Biochemist: The target is a bacterial hemerythrin-like domain-containing protein: MKATSLLERQHRKVESLFKQLEGGRSEPAPILAELANELAAHMAIEQERFYPAVRQIDEDLILEGYEEHAIAELALKRLISTSPEDASFKARVTTLKELIQHHVEEEEEELFPKVEEAMDEDRLQELGEQMRAEFEQRLSEGYEELLPAGYKKTSADRASHAKRADAASPG

The starting binder is an antibody Fv, numbered sequentially along each chain: VH: EVKLVESGGGLVKPGGSLKLSCAASGFIFSLYSYSWVRQTADKRLEWVASITYRGKPHYSGSVKGRFTISRDIARNILYLQMSSLRSEDTAMYYCARLRPTRLIMDYWGQGTLVTVSA VL: DVVVTQTPLSLPVSLGDQASISCRSSQSVQTSRGKNFLEWYLQKPGQSPKLLIYKASNRASGVPDRFSGSGSGTDFTLKISRVEAEDLGVYYCFQSLHIPGTFGGGTKLEIK

Here is the predicted structure of the unmutated complex.
């Protein structure tokens, strides 16, 4: 499966979980935990595998993506710590959803077409296989292990130290 | 609740100017793109202008050079400055919220009427 | 500009009938990713237009499942499986891929 197709499937899963959470027909705590695990794992493989591999294709979009992840991680942390009975719970769900929807649309409509134009399909499939394995590992670790502990150590801060994935090396 | 309310329409002479406003609420304004769309008396719809969430404007050929789309993010207001108005600019003007990257108009206001007549 | 042609211009129906509206664009509205950027809007009498279908086949929130969109590339269809009184109005297709975005001329769905 191409890397971009894998990420799209994960985007649809996250959207489904938001719909369930907003529907109010089921207990929110299990749904929220599943959303947090899916979203944290999804962002982790983007930051650690996908973004480094495609950064040179459009560095400004990738840097924007890292910043949007940092904001989304903060919003997710605030939501996770909020009781469903808290007056702010609905507002925090809505805020996170809007941030994620914007980020997802930017990736699918701006980034992914550029990636698919610039990278061979064989390379995208290879990247997708690596990302699928990493996603399964990160999903099993759970969001508590994946999300940054504090404001000063966001995923954006970690991205400033990340190497470009292998894409730029002539050797 | 997503809400878009246009204002500023009215009667204006050919060659005149008018500024339309669209007040938005119920969502995070800066995360979306916006369009103005107009409807003439024969019920035809025409996309007029859009501004992306990054602030980049686009215009239809019929209004390019005469109309300016802009926004005030702090106040959640979309604007359309119309200049050099012609009788064919007579229409109901709607503002619409767009998806960030495509011209998909997921919410529309009620419209404001602009009449250009001698 | 992409020309969007809508047929028929007027569609009289009895309540409970199936209705079908065609939309054709002069250029493909399909991307390399297989997404078709063709929307359907309904304008009921005295109201502003509302989104019914986006990206050819996706129903907007709150739209009943009797509405369905289909098609790809340049040819698209909106179907209403059982027309209800609240479905009456003018239907517009719109291509959202190319700038300028362009509307079809509209189809008036009316009784009889």
């Amino acid at each position: 499966m191409k890397a971009t197709s894998l990420l799209e499937r994960q985007h649809r899963k996250v959207e489904s979980l938001f719909k369930q959470l907003e529907g109010g027909r089921s207990e929110p705590a299990p749904i929220l935990a599943e959303l947090a695990n899916e979203l944290a794992a999804h962002m982790a493989i983007e930051q650690e595998r996908f973004y480094p591999a495609v950064r040179q294709i459009d560095e400004d979009l990738i840097l924007e993506g890292y910043e949007e992840h940092a904001i989304a991680e903060l919003a997710l942390k605030r939501l996770i710590s909020t009781s469903p009975e808290d007056a702010s719970f609905k507002a925090r769900v809505t805020t996170l959803k809007e941030l994620i929807q914007h980020h997802v649309e930017e990736e699918e409509e701006e980034l992914f077409p550029k990636v698919e134009e610039a990278m061979d399909e064989d390379r995208l499939q290879e990247l997708g296989e690596q990302m699928r394995a990493e996603f399964e590992q990160r999903l099993s670790e759970g969001y508590e292990e994946l999300l940054p502990a504090g404001y000063k150590k966001t995923s954006a801060d970690r991205a400033s130290h990340a190497k470009r994935a292998d894409a730029a090396s002539p050797g | 609740e997503v809400k878009l309310v246009e204002s500023g329409g009215g009667l204006v002479k050919p060659g005149g100017s008018l500024k339309l406003s669209c007040a938005a609420s119920g969502f995070i304004f800066s995360l979306y793109s916006y369009s103005w769309v107009r409807q003439t008396a024969d019920k035809r719809l025409e996309w007029v202008a859009s501004i992306t969430y990054r602030g980049k404007p686009h215009y239809s050929g019929s209004v390019k050079g005469r109309f300016t789309i802009s926004r005030d993010i702090a106040r959640n207001i979309l604007y359309l400055q119309m200049s050099s108005l012609r009788s064919e600019d007579t229409a109901m003007y709607y503002c619409a919220r767009l998806r960030p990257t495509r011209l998909i108009m997921d919410y529309w206001g009620q419209g404001t009427l602009v009449t250009v007549s001698a | 500009d992409v020309v969007v042609t809508q047929t028929p211009l007027s569609l009289p129906v009895s309540l409970g009938d199936q209705a079908s509206i065609s939309c054709r664009s002069s250029q493909s509205v399909q991307t390399s990713r297989g997404k078709n950027f063709l929307e359907w809007y309904l304008q009921k009498p005295g109201q502003s237009p509302k989104l019914l279908i986006y990206k050819a086949s996706n129903r907007a929130s709150g739209v009943p499942d009797r509405f369905s969109g289909s098609g790809s590339g340049t040819d698209f269809t909106l179907k209403i499986s059982r027309v209800e009184a609240e479905d009456l109005g003018v239907y517009y297709c719109f291509q959202s891929l190319h700038i300028p975005g362009t509307f079809g001329g509209g189809t008036k769905l009316e009784i009889k």

Where do they meet?

Structural biologist: On a helical, glutamate-rich surface that includes target E98, H102, E105, E106, E109 and E110. All structures and binding effects here are computed predictions, not laboratory measurements.

Biochemist: What do heavy-chain T101F and light-chain F37Y do in the first round?

Structural biologist: Predicted affinity decreases sharply, so the start remains the running best. The CDR-H3 threonine rests against target E109 and E110, and the CDR-L1 phenylalanine against E109. Both replacements add bulk, but without a reliable pose, neither can be singled out.

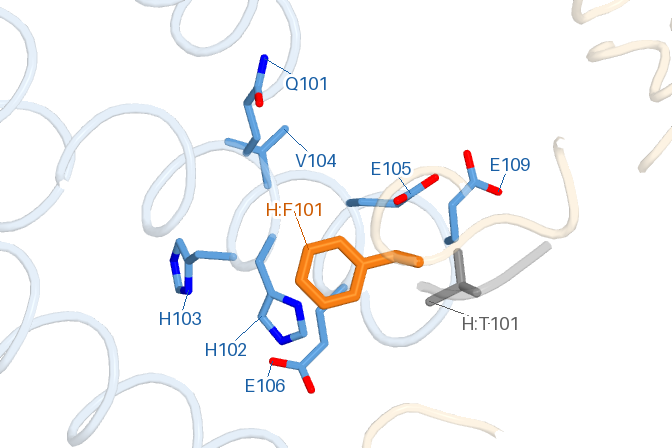
Heavy-chain T101F is overlaid on the earlier pose, with the old side chain gray, the new one orange, and target residues including H102, E105 and E109 blue. Throughout, dashed lines are the polar contacts of just the one model drawn; the discussion ignores those that don't recur across predictions.

Biochemist: And heavy-chain Y53E with R102K?

Structural biologist: They are expected to reduce affinity greatly. Heavy-chain Y53, in CDR-H2, touches target H102 and hydrogen-bonds to E106, while heavy-chain R102 forms a salt bridge with target E109. The variant's placement is uncertain, but this acidic surface could repel another glutamate.

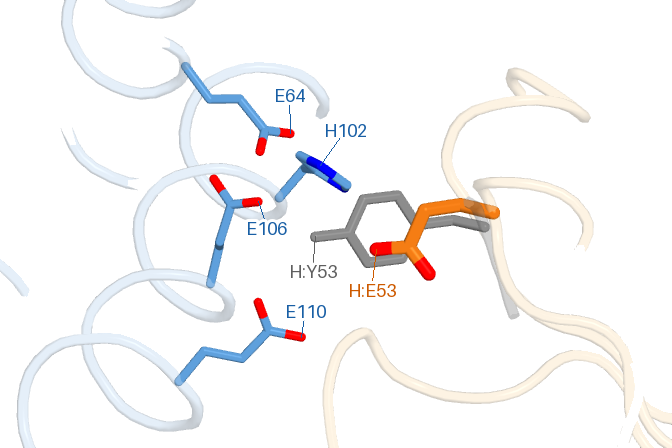
Heavy-chain Y53E is superimposed on the earlier pose beside target H102 and E106.

Biochemist: What about heavy-chain Y53F alone?

Structural biologist: Predicted affinity increases, making this the running best. The ring loses its hydrogen bond to target E106 but lies against both H102 and E106. Only the hydroxyl is removed, which suggests that its bond does not repay the cost of shedding water.

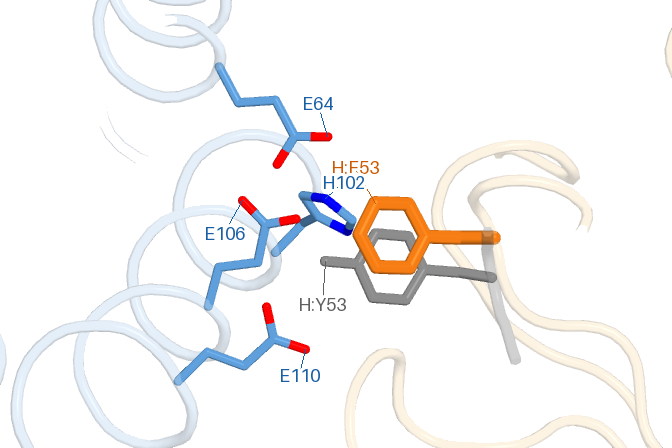
Heavy-chain Y53F appears with target E64, H102, E106 and E110.

Biochemist: How do heavy-chain L98T and T101F fare?

Structural biologist: They are expected to enhance affinity, and both carry forward. In the running best, heavy-chain T101 hydrogen-bonds to target E105 and touches E105, E106, E109 and E110. Phenylalanine gives up the hydrogen bonding, keeps those neighbours and reaches target H102, perhaps covering the glutamates' nonpolar stems better. Heavy-chain R102 also gains packing against target E109. Heavy-chain position 98 has no consistent contact before or after, but could contribute by shaping CDR-H3.

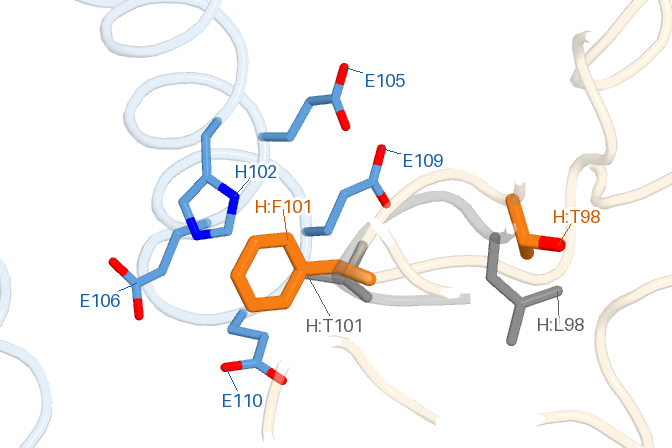
Heavy-chain T101F and L98T are shown with target H102, E105, E106, E109 and E110.

Biochemist: What follows from heavy-chain F53W and F101I?

Structural biologist: Predicted affinity decreases steeply. The antibody adopts a different pose: tryptophan leaves target H102 for E67, I71 and L74, hydrogen-bonding to E67, while isoleucine meets target E64 and E67 instead of the patch around E105. The new shapes may fit the original site poorly.

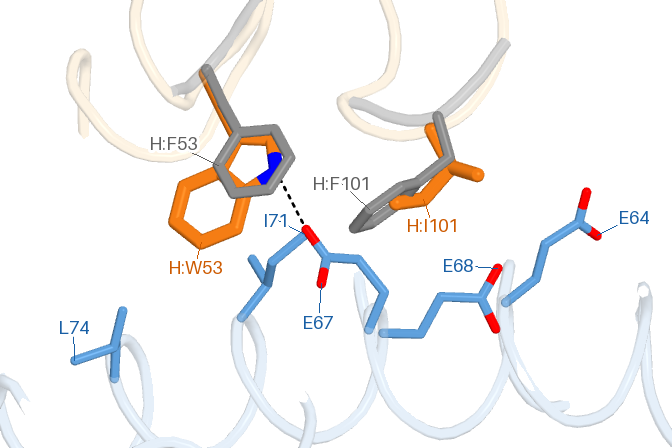
Heavy-chain F101I and F53W appear near target E64, E67, I71 and L74, with the old binder overlaid on the new pose.

Biochemist: And heavy-chain P100F?

Structural biologist: It is expected to reduce affinity substantially. The CDR-H3 proline nestles against target H102 and E105, whereas the variant has no dependable pose. Proline restricts the backbone, so phenylalanine may both loosen the loop and crowd the helix.

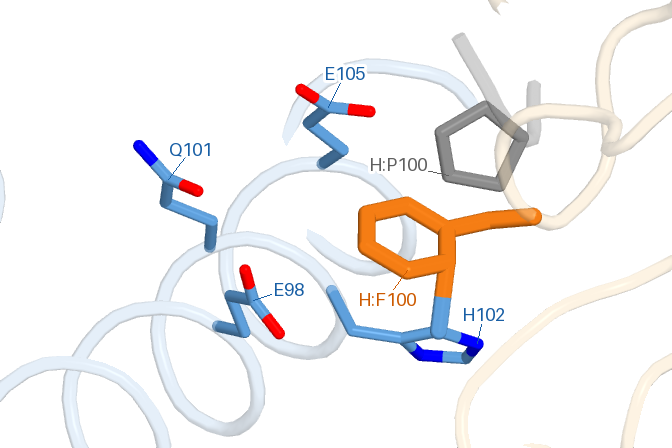
Heavy-chain P100F is drawn with target E98, Q101, H102 and E105.

Biochemist: What about heavy-chain R99G with light-chain R33N?

Structural biologist: Predicted affinity decreases markedly. Heavy-chain R99 forms a salt bridge with target E105. Light-chain R33 pairs with target E8 and E116, touches P113 and hydrogen-bonds to the E108 backbone. The new contacts are uncertain, but losing positive charge plausibly weakens attraction.

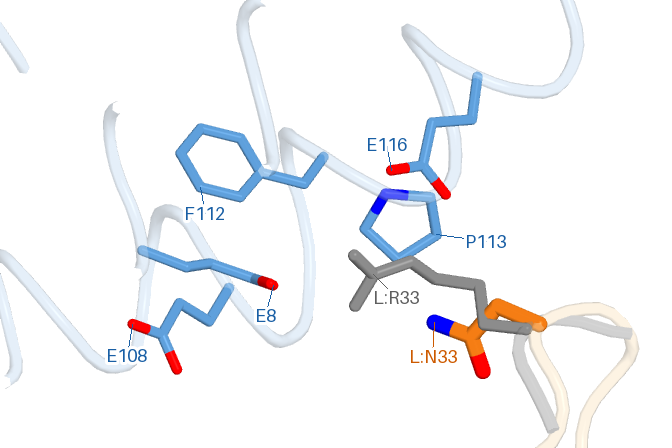
Light-chain R33N is laid over the earlier pose near target E8, E108 and E116.

Biochemist: How does the round with heavy-chain F101W and light-chain R33T go?

Structural biologist: The pair is expected to reduce affinity greatly, and no clear pose emerges. Threonine cannot reproduce arginine's salt bridges to target E8 and E116, and tryptophan may fit less well than phenylalanine around target E105 and E106.

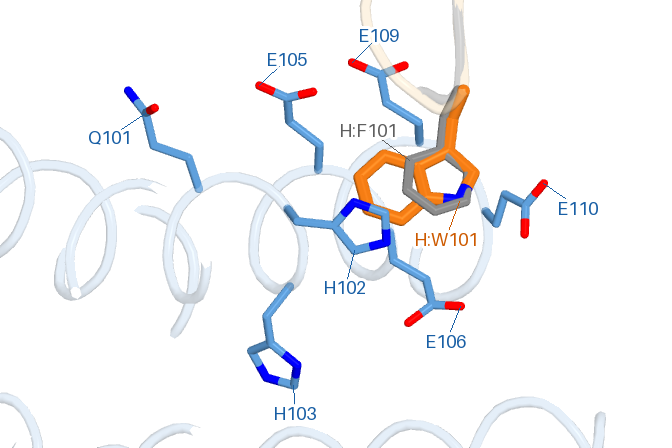
Heavy-chain F101W is overlaid on the earlier pose beside target H102, E105 and E106.

Biochemist: And heavy-chain R99K with F101L?

Structural biologist: Predicted affinity decreases sharply, with the new contacts unresolved. Lysine keeps the charge facing target E105 but lacks arginine's broad hydrogen-bonding tip. Leucine stays hydrophobic but lacks the flat ring spanning that patch. Shape may matter at either position.

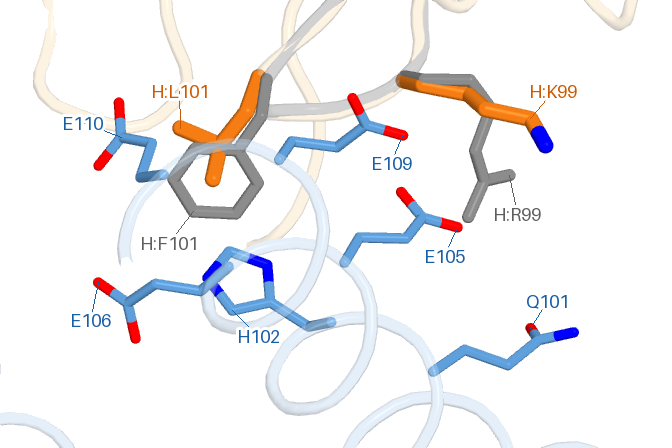
Heavy-chain F101L and R99K are superimposed on the earlier pose near target H102, E105 and E109.

Biochemist: What do heavy-chain P100I and F101H do?

Structural biologist: They are expected to reduce affinity considerably. Both original residues lean against target H102 and E105, and the variant cannot be placed reliably. Losing proline's constraint, making the neighbouring ring more polar, or both could be responsible.

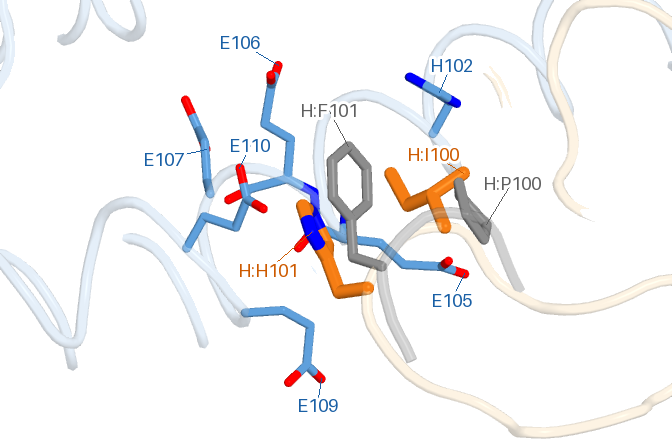
Heavy-chain F101H and P100I are set on the earlier pose beside target H102, E105 and E106.

Biochemist: What about heavy-chain F53L with R102S?

Structural biologist: Predicted affinity decreases greatly, leaving no trustworthy pose. Leucine removes the aromatic face against target H102, and short, neutral serine cannot replace the salt bridge to target E109. Either loss could matter.

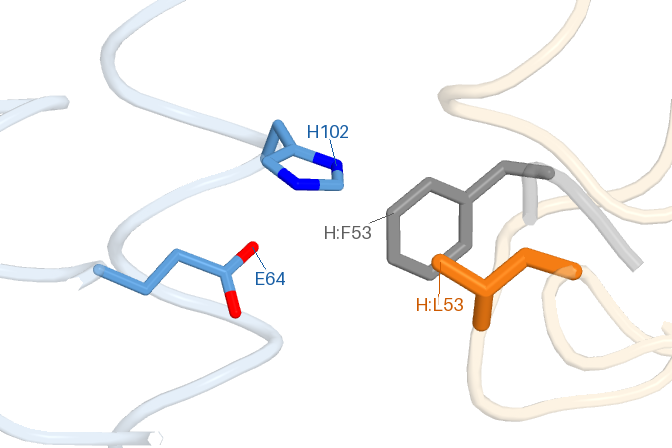
Heavy-chain F53L is shown with target E64 and H102.

Biochemist: And light-chain T31N?

Structural biologist: This edit is expected to reduce affinity sharply. The CDR-L1 threonine has no persistent target contact, and the variant's pose is uncertain, so the contacts do not explain it.

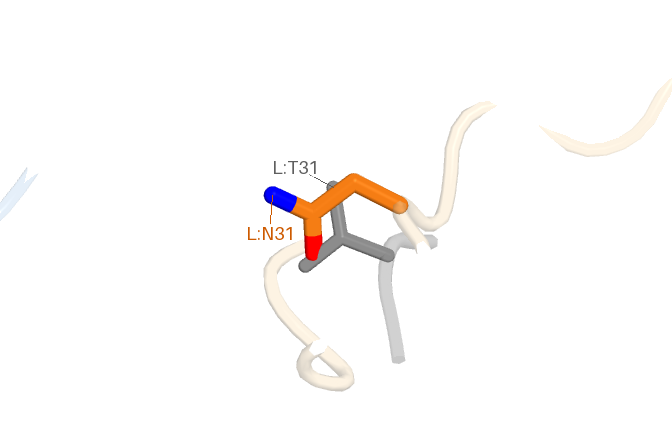
Light-chain T31N is overlaid on the earlier pose, with no target residue close enough to draw.

Biochemist: How do heavy-chain F27P and F101W fare?

Structural biologist: Predicted affinity decreases steeply despite new contacts. In CDR-H1, proline meets target T94 and E98, where phenylalanine only grazes E98. Tryptophan retains most of its predecessor's packing and hydrogen-bonds to target E110, and heavy-chain R97 gains a salt bridge to target E98. However, heavy-chain I28 loses its packing and backbone hydrogen bond with target E98, and heavy-chain R54 loses its bridge to target E64. Those losses may outweigh the gains.

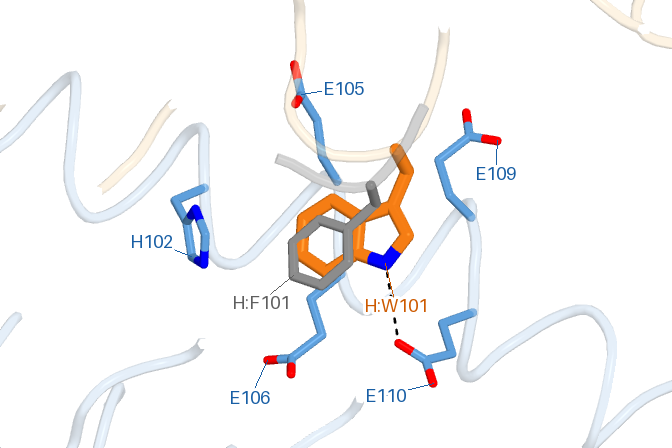
Heavy-chain F101W appears with target H102, E105, E106, E109 and E110.

Biochemist: What about heavy-chain L31Y with R54N?

Structural biologist: They are expected to reduce affinity substantially. The CDR-H1 leucine fits against target E98, L99 and H102, and the CDR-H2 arginine pairs with target E64 and E106. No convincing pose results, but tyrosine may be too bulky, and asparagine lacks the complementary charge.

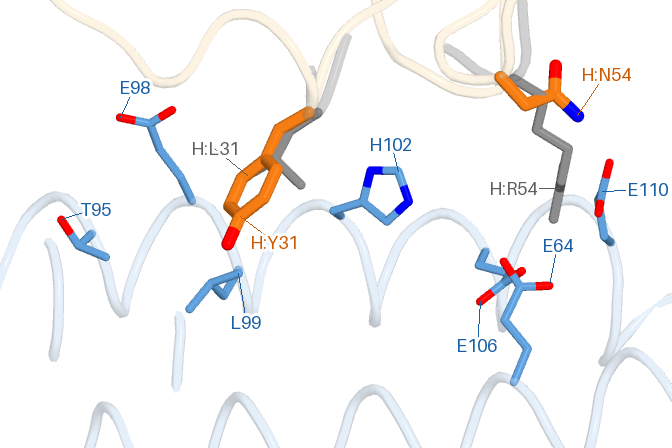
Heavy-chain L31Y and R54N are laid over the earlier pose near target E64, E98, H102 and E106.

Biochemist: And heavy-chain M105A with light-chain F37L?

Structural biologist: Predicted affinity increases, giving a new running best. Heavy-chain position 105 has no stable target contact either way, and leucine drops phenylalanine's faint touch on target E109. Light-chain R33 gains packing against target F112 but loses its bond to the E108 backbone, while heavy-chain F101 loses contact with target H102. These contacts do not clearly explain the gain; smaller side chains may help the loops settle.

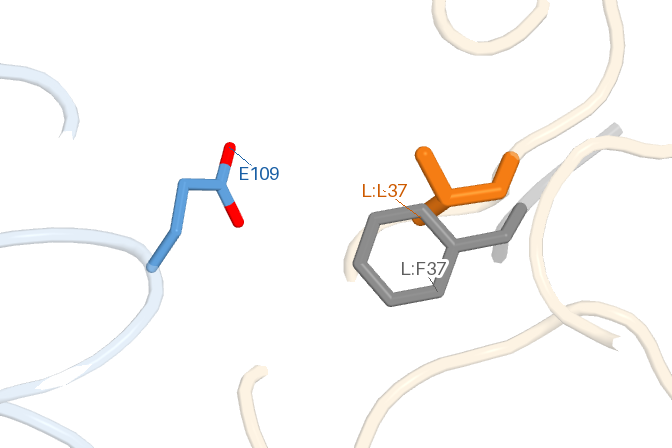
Light-chain F37L is drawn beside target E109.

Biochemist: What do heavy-chain I28N and R54Y do?

Structural biologist: They are expected to reduce affinity greatly, so the running best stands. The isoleucine holds target E98 through packing and a backbone hydrogen bond, while the arginine bridges to target E64, E106 and E110. The variant's placement is unclear, but neutral tyrosine probably suits that acidic cluster poorly.

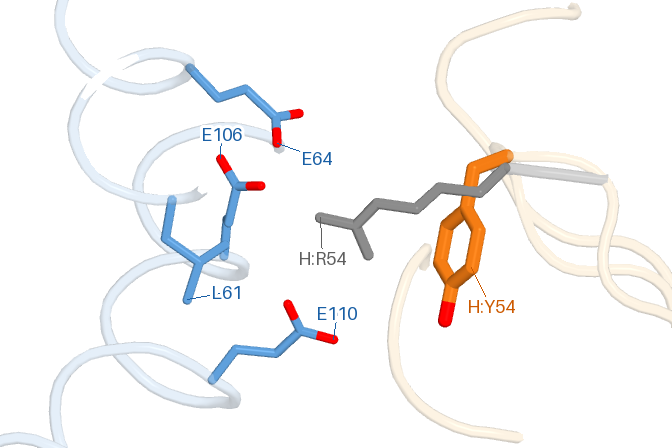
Heavy-chain R54Y is superimposed on the earlier pose near target L61, E64, E106 and E110.

Biochemist: Which design is best overall?

Structural biologist: The one carrying heavy-chain Y53F, L98T, T101F and M105A with light-chain F37L. Predicted affinity increases greatly over the start, and the interface is modelled with confidence. Its sequence is: VH: EVKLVESGGGLVKPGGSLKLSCAASGFIFSLYSYSWVRQTADKRLEWVASITFRGKPHYSGSVKGRFTISRDIARNILYLQMSSLRSEDTAMYYCARTRPFRLIADYWGQGTLVTVSA VL: DVVVTQTPLSLPVSLGDQASISCRSSQSVQTSRGKNLLEWYLQKPGQSPKLLIYKASNRASGVPDRFSGSGSGTDFTLKISRVEAEDLGVYYCFQSLHIPGTFGGGTKLEIK

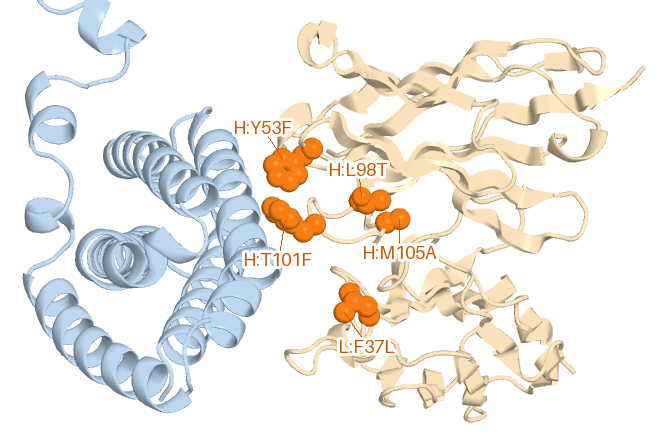
The whole final complex shows the target in pale blue, the binder in pale orange, and side chains changed from the start as orange spheres.

Biochemist: What does this target want from a binder?

Structural biologist: The predictions favor positive charges facing its glutamates: heavy-chain R54 against target E64, E106 and E110, heavy-chain R99 against target E105, heavy-chain R102 and light-chain K55 against target E109, and light-chain R33 against target E8 and E116.

Between these, they favor well-fitted nonpolar side chains, with phenylalanine at heavy-chain 53 and 101 and proline at 100. Heavy-chain I28, L31 and Y32 hold the patch around target E98. Smaller residues at heavy-chain 98 and 105 and light-chain 37 accompany predicted gains, though none is assessed alone.

They argue against removing the arginines, adding negative charge, swapping those phenylalanines for tryptophan or aliphatic residues, or replacing the proline, although most of that evidence comes from paired edits. Light-chain T31N is also disfavored, so a position without steady target contact is not necessarily free to change.